The target was a bacterial DUF4926 domain-containing protein.

Target sequence: MDFRLLDVVRLEVNVPDEGLVKGAMGTIVHEFFVPDIAYEVEFADSQGRTTAQLTLLPSQLSLLARI

Starting antibody Fv, with VH and VL each numbered sequentially: VH: EVQLVQSGAEVKKPGASVKVSCKASGYTFTYGVIHWVRQAPGQGLEWIGYILLVVGTATYRRKFQGRVTMTADTSTSTVYMELSSLRSEDTAVYYCARQKRLGGASVLLYWGQGTLVTVSS VL: DVQVTQSPSSLSASVGDRVTITCRSSQSIEDSDGYDDLSWYLHKPGKAPQLLIYEASTRASGVPDRFSGSGSGTDFTLTISSLQPEDFATYYCQQEDNDIWTFGQGTKVEIK

Folding the sequences together gives this model.
């Protein structure tokens, strides 16, 4: 599955070291194409402050919204 | 807080290999991107490549393709860079650095202290 | 590979001087969100490089306001409005294109 910059995505795995659980909502902020397809995903609190930035695989994400 | 601590200085002969380690402390190791950059005496900064920790695969600048290998050990939060077939021009300080996204840019915000590798006959 | 050329390669200056360093890229960053993906780093012997400017003109946290960046497309400038003793260092621009990172050759700023 291909995602785009600024897509709103759902985390499909737990990331306990970051206090994130499956279902957490994030935004695509960067795309990697080499050597493999991966995405930088930004997770934020209710005030929009970044709480984590993780490089994740397409299989660890699902699309929630595209603007 | 992210900290990157590198292994100590190395002295090698031409034709040998060197493996430099970079130990990260922090919660985001598995989902980070680690770069390697070097500076030879009297020269500028030279980017070598990066490793995507989530998958354990790397990309390298063409100049280094075939001589460099980057690997990671998630159980110790450590990245390794191995450079083979060493030449005198590989004498440099080698830095690991962690990529961070600031606004719309990817930057190298957190850097290791550097590892001097000396290749002498 | 993108090539990034800095000018000058070195300069001599006194404390209080205005210093201008230029960076020219062999190609422009297109697509995405339209931001120029050019950063400036400072490097002193015995220390790790330090980020100064990202997105061509945005100062990193803790960077004094005497440092400013400008430019777009292929031509970029770092300006130090009033050089301080701690500013004698080598400065690098850096561009990313298709996940390949390229540093300029550096500009060494020396005491006159």
């Amino acid at each position: 599955m291909d995602f785009r910059l600024l897509d709103v995505v759902r985390l499909e795995v737990n990331v306990p070291d970051e206090g994130l659980v499956k279902g957490a909502m994030g935004t695509i902020v960067h795309e990697f194409f080499v050597p493999d397809i991966a995405y930088e995903v930004e997770f934020a609190d209710s005030q929009g402050r970044t709480t984590a930035q993780l490089t994740l695989l397409p299989s660890q994400l699902s699309l929630l919204a595209r603007i | 807080e992210v900290q990157l601590v590198q292994s100590g200085a190395e002295v090698k002969k031409p034709g040998a290999s060197v493996k430099v380690s970079c130990k990260a402390s922090g919660y985001t190791f598995t989902y980070g991107v680690i770069h390697w950059v070097r500076q030879a005496p009297g020269q500028g900064l030279e980017w070598i490549g990066y490793i995507l920790l989530v998958v354990g695969t790397a990309t390298y600048r063409r100049k280094f393709q075939g001589r460099v290998t980057m690997t990671a050990d998630t159980s110790t939060s450590t990245v390794y860079m191995e450079l083979s077939s060493l030449r005198s021009e590989d004498t440099a300080v080698y830095y690991c650095a962690r990529q961070k996204r600031l606004g719309g840019a990817s930057v190298l915000l957190y850097w290791g202290q550097g590892t001097l590798v000396t290749v002498s006959s | 590979d993108v090539q990034v050329t800095q000018s000058p390669s070195s300069l001599s200056a006194s404390v209080g001087d205005r210093v201008t360093i230029t960076c020219r890229s062999s190609q422009s960053i297109e697509d995405s969100d339209g931001y120029d993906d050019l950063s400036w780093y400072l490097h002193k012997p015995g220390k790790a490089p330090q980020l100064l400017i990202y997105e061509a003109s945005t100062r990193a946290s803790g960077v004094p306001d005497r440092f400013s960046g400008s430019g777009s497309g292929t031509d970029f400038t770092l300006t130090i409005s009033s050089l301080q003793p701690e500013d004698f260092a080598t400065y690098y621009c850096q561009q990313e294109d298709n996940d390949i990172w390229t540093f300029g050759q550096g500009t060494k700023v020396e005491i006159k």

All structures and binding outcomes described here were predicted by computation, not measured.

## Mutant 1: VH Y31M

In the starting design, the initial parent, VH Y31 of CDR-H1 packed against target V15, L54 and L56 and formed a backbone-to-backbone hydrogen bond with target T55. In the Y31M mutant, the predicted interaction with the target was weakened, and the parent was kept. No reliable pose emerged, but flexible methionine may cover this hydrophobic patch less well than an aromatic ring.

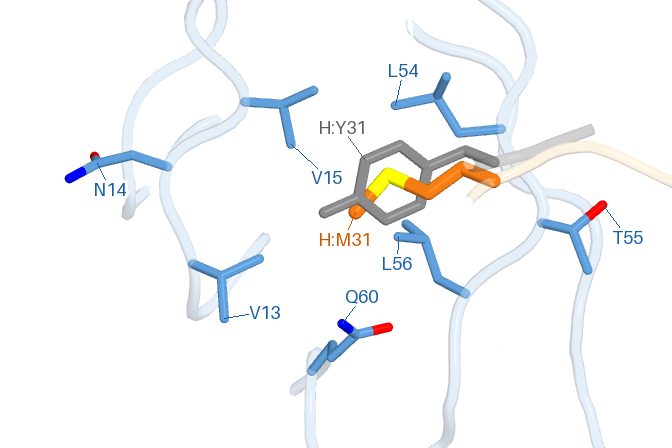
VH Y31M near target V15, L54, T55 and L56, with the old side chain gray, the new one orange and target residues blue. These views use one predicted model apiece and draw its polar contacts as dashes; only those that persist from model to model count as bonds in the text.

## Mutant 2: VH Y31S

The same tyrosine, lying against target V15, L54 and L56, was changed to serine. Modelling suggested that Y31S hindered recognition of the target. The new contacts were uncertain, although a small polar side chain would probably leave the patch exposed.

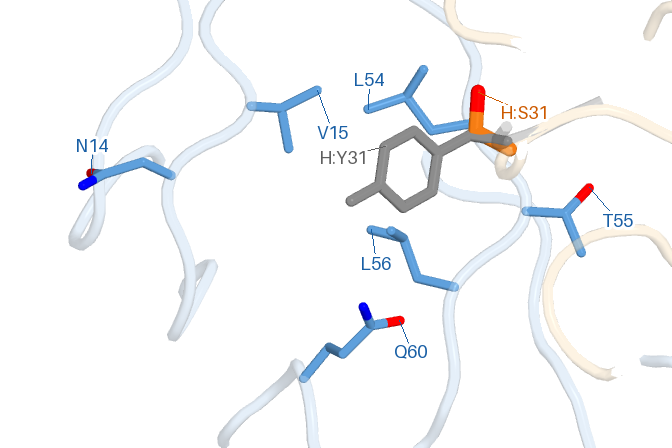
VH Y31S beside target V15, L54, T55 and L56.

## Mutant 3: VH A58N

VH A58 in CDR-H2, which only grazed target P35, became asparagine. The computed consequence for complex formation was a loss. The mutant could not be placed with confidence, and so marginal an original contact did not explain the result.

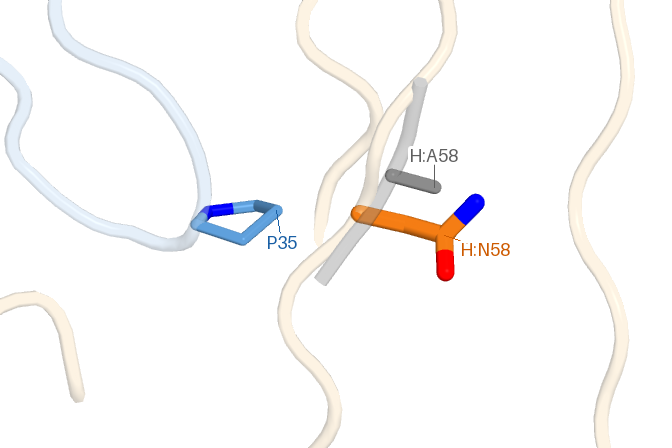
VH A58N and target P35.

## Mutant 4: VH K100S

Serine replaced VH K100, a CDR-H3 residue resting against target Q53. In terms of predicted binding, the K100S mutant was impaired. No dependable structure was obtained, but serine was probably too short to reproduce the packing of lysine's long side chain.

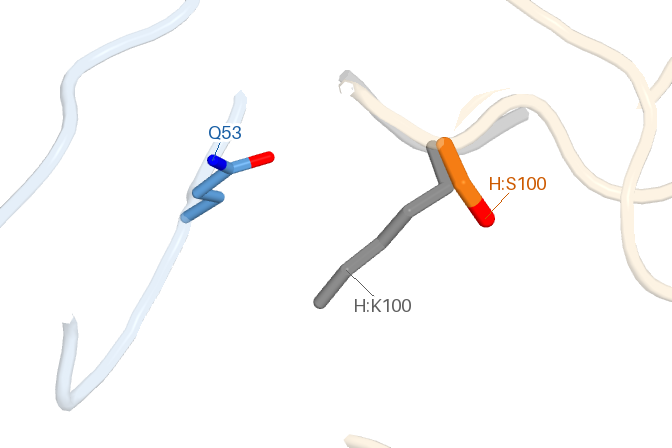
VH K100S next to target Q53.

## Mutant 5: VH V33Y

VH V33 in CDR-H1, which contacted target F32 and T55, was enlarged to tyrosine. Introduced into the binder, V33Y compromised the predicted affinity, so the starting design remained the parent. The pose was unresolved; the space beside these target residues may be too tight for a ring at this position.

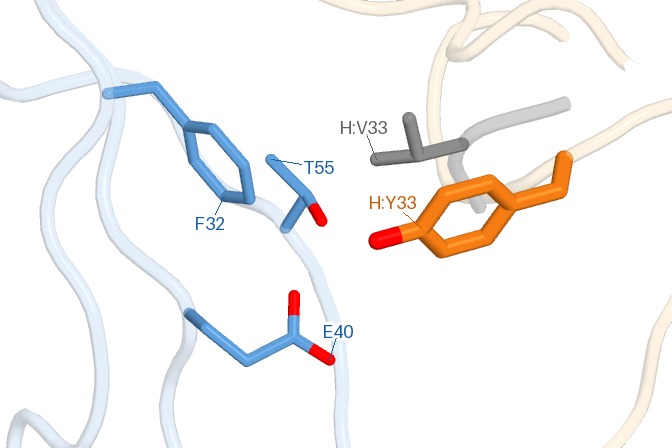
VH V33Y with target F32, E40 and T55.

## Mutant 6: VH V55A

VH V55 in CDR-H2, packed against target D36 and L57, was trimmed to alanine. In the V55A mutant, the modelled interaction was strengthened, and this design became the parent. Alanine made only glancing contact with the same residues, suggesting that the gain came from removing a branched, nonpolar group that fitted awkwardly beside the aspartate.

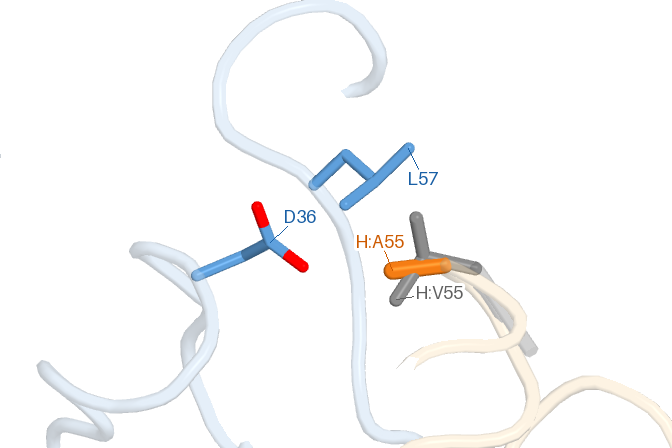
VH V55A near target D36 and L57.

## Mutant 7: VH T57S

VH T57 in CDR-H2 lay against target P35 and hydrogen-bonded to target D36. Modelling suggested that changing it to serine left recognition essentially unaffected, and the parent kept threonine. Serine made both contacts, implying that the shared hydroxyl sufficed and the methyl group added little.

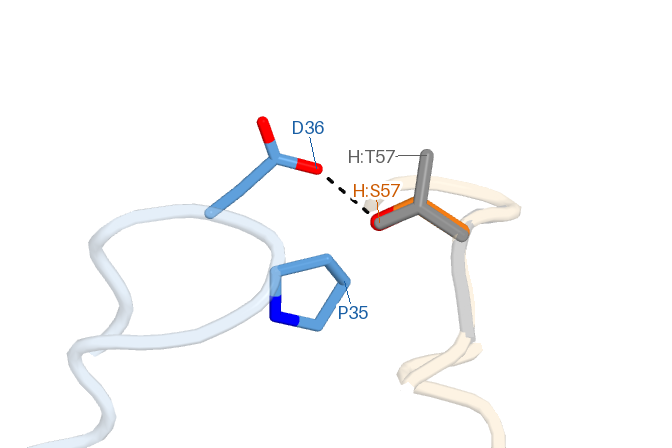
VH T57S beside target P35 and D36.

## Mutant 8: VH L52D

Aspartate replaced VH L52, which packed against target F32 and P35 from CDR-H2. The predicted effect on complex formation was a large loss. No trustworthy pose was found, but pressing a carboxylate against these nonpolar rings would likely strip it of water without compensation.

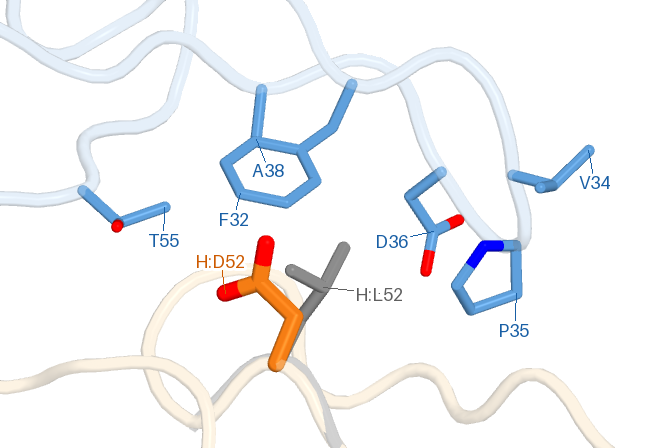
VH L52D, overlaid on the parent's pose, near target F32, V34, P35 and T55.

## Mutant 9: VH Q99W

VH Q99 in CDR-H3, which contacted target F32, was changed to tryptophan. In predicted binding, the Q99W mutant was greatly improved, and it became the parent, with VH V55A retained. Tryptophan kept the contact with target F32 and also reached H30 and E40. Its broad indole ring probably filled space over the target's strands that glutamine had left open.

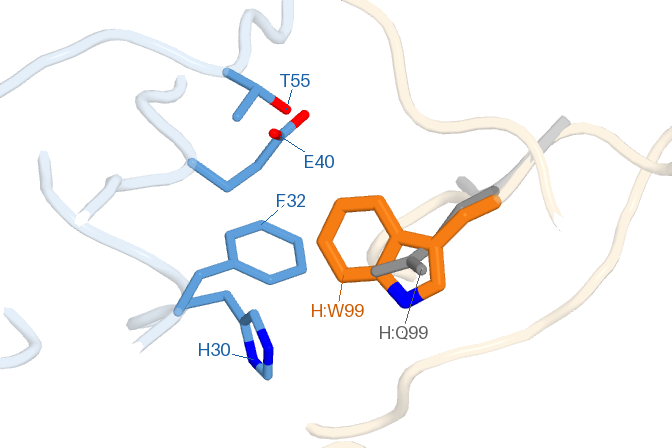
VH Q99W with target H30, F32, E40 and T55.

## Mutant 10: VH T28I and W99Q

VH T28 in CDR-H1, which touched and hydrogen-bonded to target E18, became isoleucine, while VH W99, lying against target H30, F32 and E40, reverted to glutamine. Introduced together, the mutations severely compromised the computed affinity and were discarded.

Isoleucine touched target D17 and E18 without the hydrogen bond, glutamine reached only target F32, and VH T59 lost contact with target P35. Removing the tryptophan plausibly explained much of the decline, although the effect of T28I was not isolated.

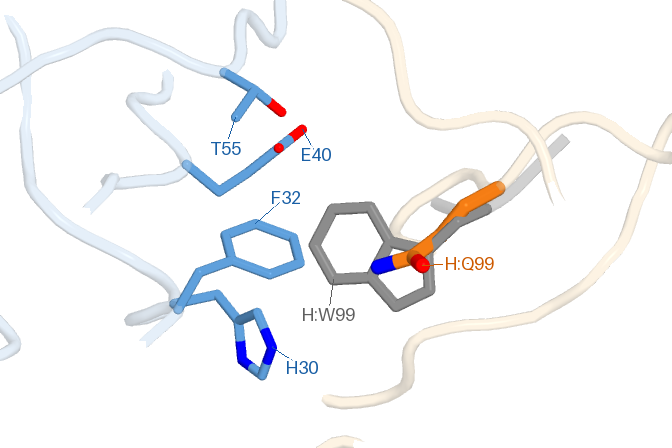
VH W99Q with target H30, F32, E40 and T55.

## Mutant 11: VH Y31M in the W99 parent

VH Y31, still against target V15, L54 and L56, was again replaced with methionine. In this mutant, the predicted interaction was weakened. Methionine preserved those contacts and the backbone hydrogen bond to target T55, while VH T59 lost its contact with target P35. Reaching the same residues was apparently not enough, perhaps because a flat, rigid ring fits them more closely.

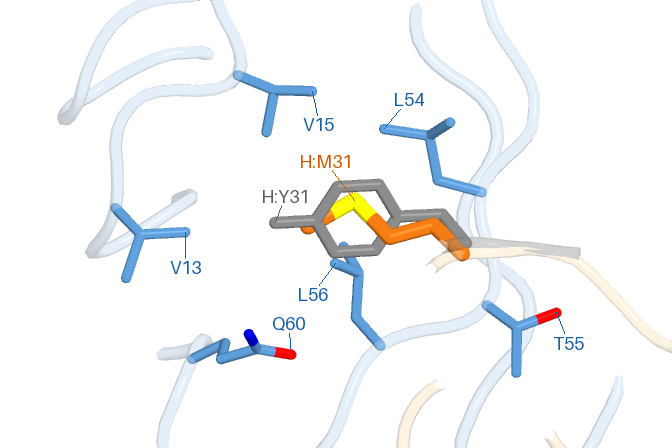
VH Y31M near target V15, L54, T55 and L56.

## Mutant 12: VH T28Y and L52W

Aromatic residues replaced VH T28, hydrogen-bonded to target E18, and VH L52, packed against target F32 and P35. The model suggested that the pair strongly hindered recognition. It yielded no reliable pose. Crowding by tryptophan or loss of the threonine's hydrogen bond could have contributed, but the two could not be separated.

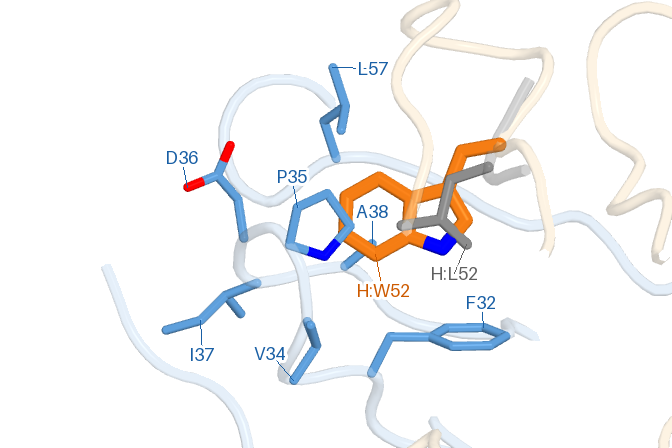
VH L52W near target F32, V34, P35 and D36.

## Mutant 13: VH W99N

VH W99, which covered target H30, F32 and E40, was changed to asparagine. The computed result was a large loss in complex formation, and tryptophan was retained. Although the mutant's contacts were uncertain, the outcome agreed with the glutamine comparison: a smaller amide probably cannot span this surface.

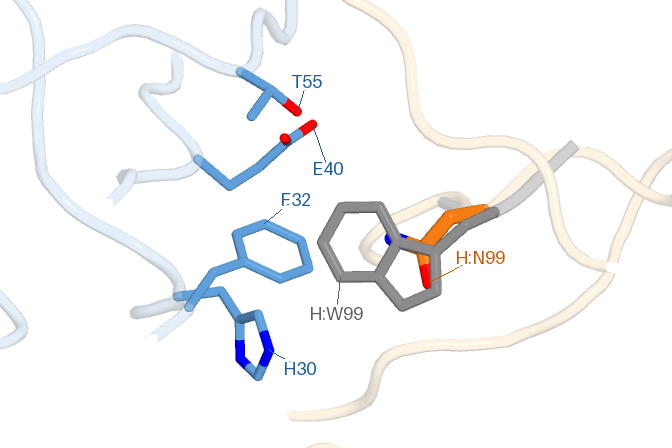
VH W99N with target H30, F32, E40 and T55.

## Mutant 14: VH L53A and A55S

In CDR-H2, VH L53, which had no consistent target contact, became alanine, and VH A55, which in this parent rested on target D36, became serine. Predicted binding was improved, and the double mutant became the parent.

VH A53 also lacked a stable contact, while VH S55 packed against target L57. Nearby, VH L52 exchanged target P35 for T55, and hydrogen bonds from VH Y50 to the target V34 backbone and from VH T57 to target D36 disappeared. The loop may have settled differently, but the contacts did not clearly explain the gain, and neither mutation could be credited alone.

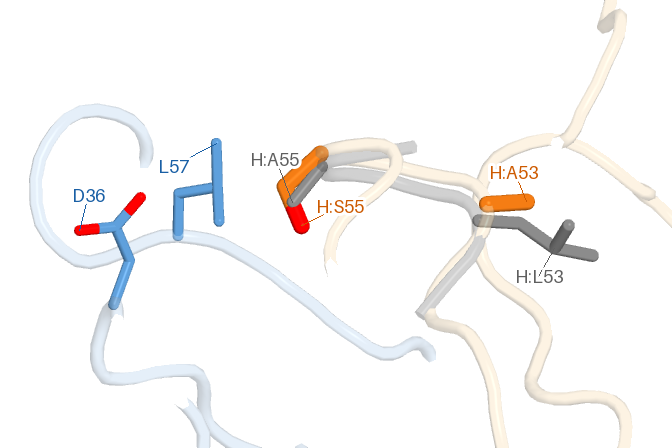
VH L53A and A55S with target D36 and L57.

## Mutant 15: VH T28Y and VL D99E

VH T28, the hydrogen-bond partner of target E18, became tyrosine. Glutamate replaced VL D99 of CDR-L3, which touched target F32 and F33 and hydrogen-bonded to the latter's backbone. Introduced into the parent, the pair sharply reduced the expected affinity and was not kept.

Tyrosine contacted target V15, D17 and E18 but lacked the hydrogen bond. Glutamate kept the aspartate's contacts and added packing and a hydrogen bond to the backbone at target V34, which VH T59 also now touched. Both mutants containing VH T28Y fared poorly, casting suspicion on it, but it was never tested alone.

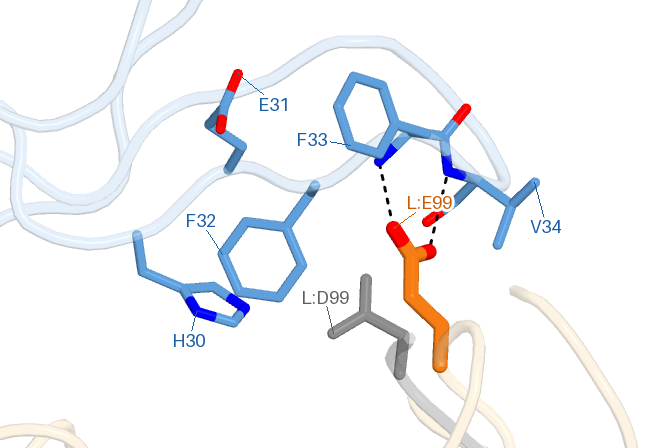
VL D99E beside target F32, F33 and V34.

## Mutant 16: VH V33I and V54N

VH V33, against target F32 and T55, became isoleucine, and VH V54, against target L57, became asparagine. In the double mutant, the modelled interaction was weakened, leaving the parent in place.

Both positions kept their packing partners. Asparagine added hydrogen bonds to target Q60 and the T55 backbone, and VH Y50 and VL D99 bonded to the target V34 backbone. However, VH Y50 and L52 lost contact with target F32, and VH R101 lost its hydrogen bond to target H30. These losses may have outweighed the new bonds, whichever mutation caused them.

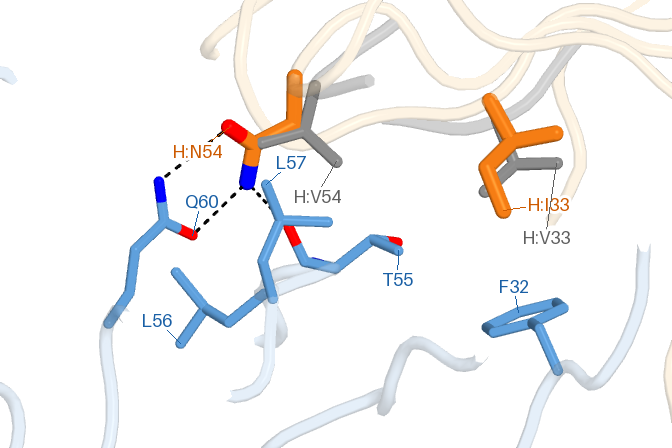
VH V33I and V54N with target F32, T55, L57 and Q60.

## Mutant 17: VH S55K

VH S55, which rested on target L57, was changed to lysine. The model suggested no appreciable effect on recognition, and serine was retained. Lysine touched target D36 and L57 and formed a salt bridge with the aspartate. Hydrogen bonds from VH Y50 to the target V34 backbone and from VH T57 to target D36 returned, while VH L52 lost target T55. The cost of ordering and desolvating lysine may have offset the added interactions.

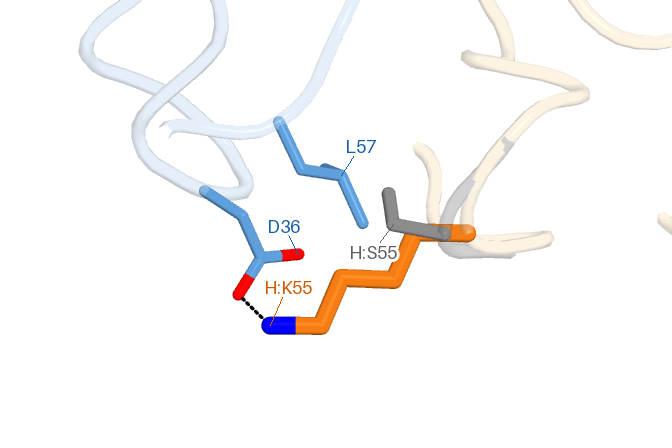
VH S55K near target D36 and L57.

## The best design and what the predictions favored

Mutant 14 was the best design overall. It differed from the start by VH L53A, V55S and Q99W, had a confidently modelled interface, and was predicted to bind far better.

Final sequence: VH: EVQLVQSGAEVKKPGASVKVSCKASGYTFTYGVIHWVRQAPGQGLEWIGYILAVSGTATYRRKFQGRVTMTADTSTSTVYMELSSLRSEDTAVYYCARWKRLGGASVLLYWGQGTLVTVSS VL: DVQVTQSPSSLSASVGDRVTITCRSSQSIEDSDGYDDLSWYLHKPGKAPQLLIYEASTRASGVPDRFSGSGSGTDFTLTISSLQPEDFATYYCQQEDNDIWTFGQGTKVEIK

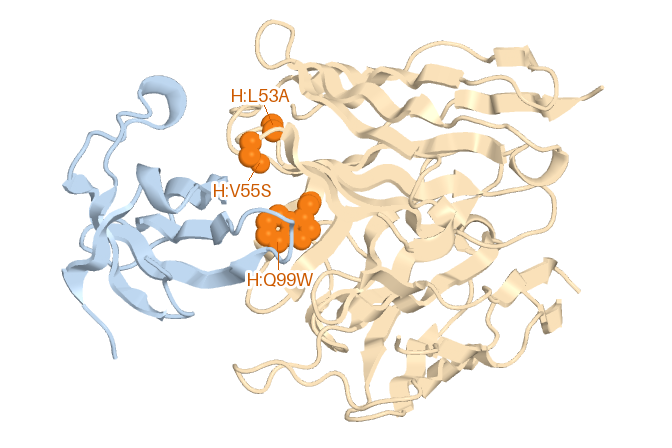
The final complex, with the target pale blue, the binder pale orange and the side chains of VH L53A, V55S and Q99W as orange spheres.

The predictions favored aromatic coverage of two target surfaces: tryptophan at VH 99 over target H30, F32 and E40, and tyrosine at VH 31 over target V15, L54 and L56. Target F32 was further enclosed by VH V33, Y50 and L52 and VL D99, with modestly sized aliphatic side chains preferred at VH 33 and 52.

Hydrogen bonds flanked this packing, linking VH T28 to target E18, VH R101 to target V29, H30 and Q53, and VL D99 to the target F33 backbone, although their individual value was not isolated. VH 57 accepted either threonine or serine. VH 55 accommodated alanine, serine or lysine, suggesting that avoiding valine's branching mattered more than length.

The predictions disfavored smaller, nonaromatic residues at VH 31 and 99, aspartate at VH 52, tyrosine at VH 33, asparagine at VH 58 and serine in place of VH K100. Overall, they favored preserving close packing around target F32 and the V15 patch over adding hydrogen bonds or a salt bridge nearby.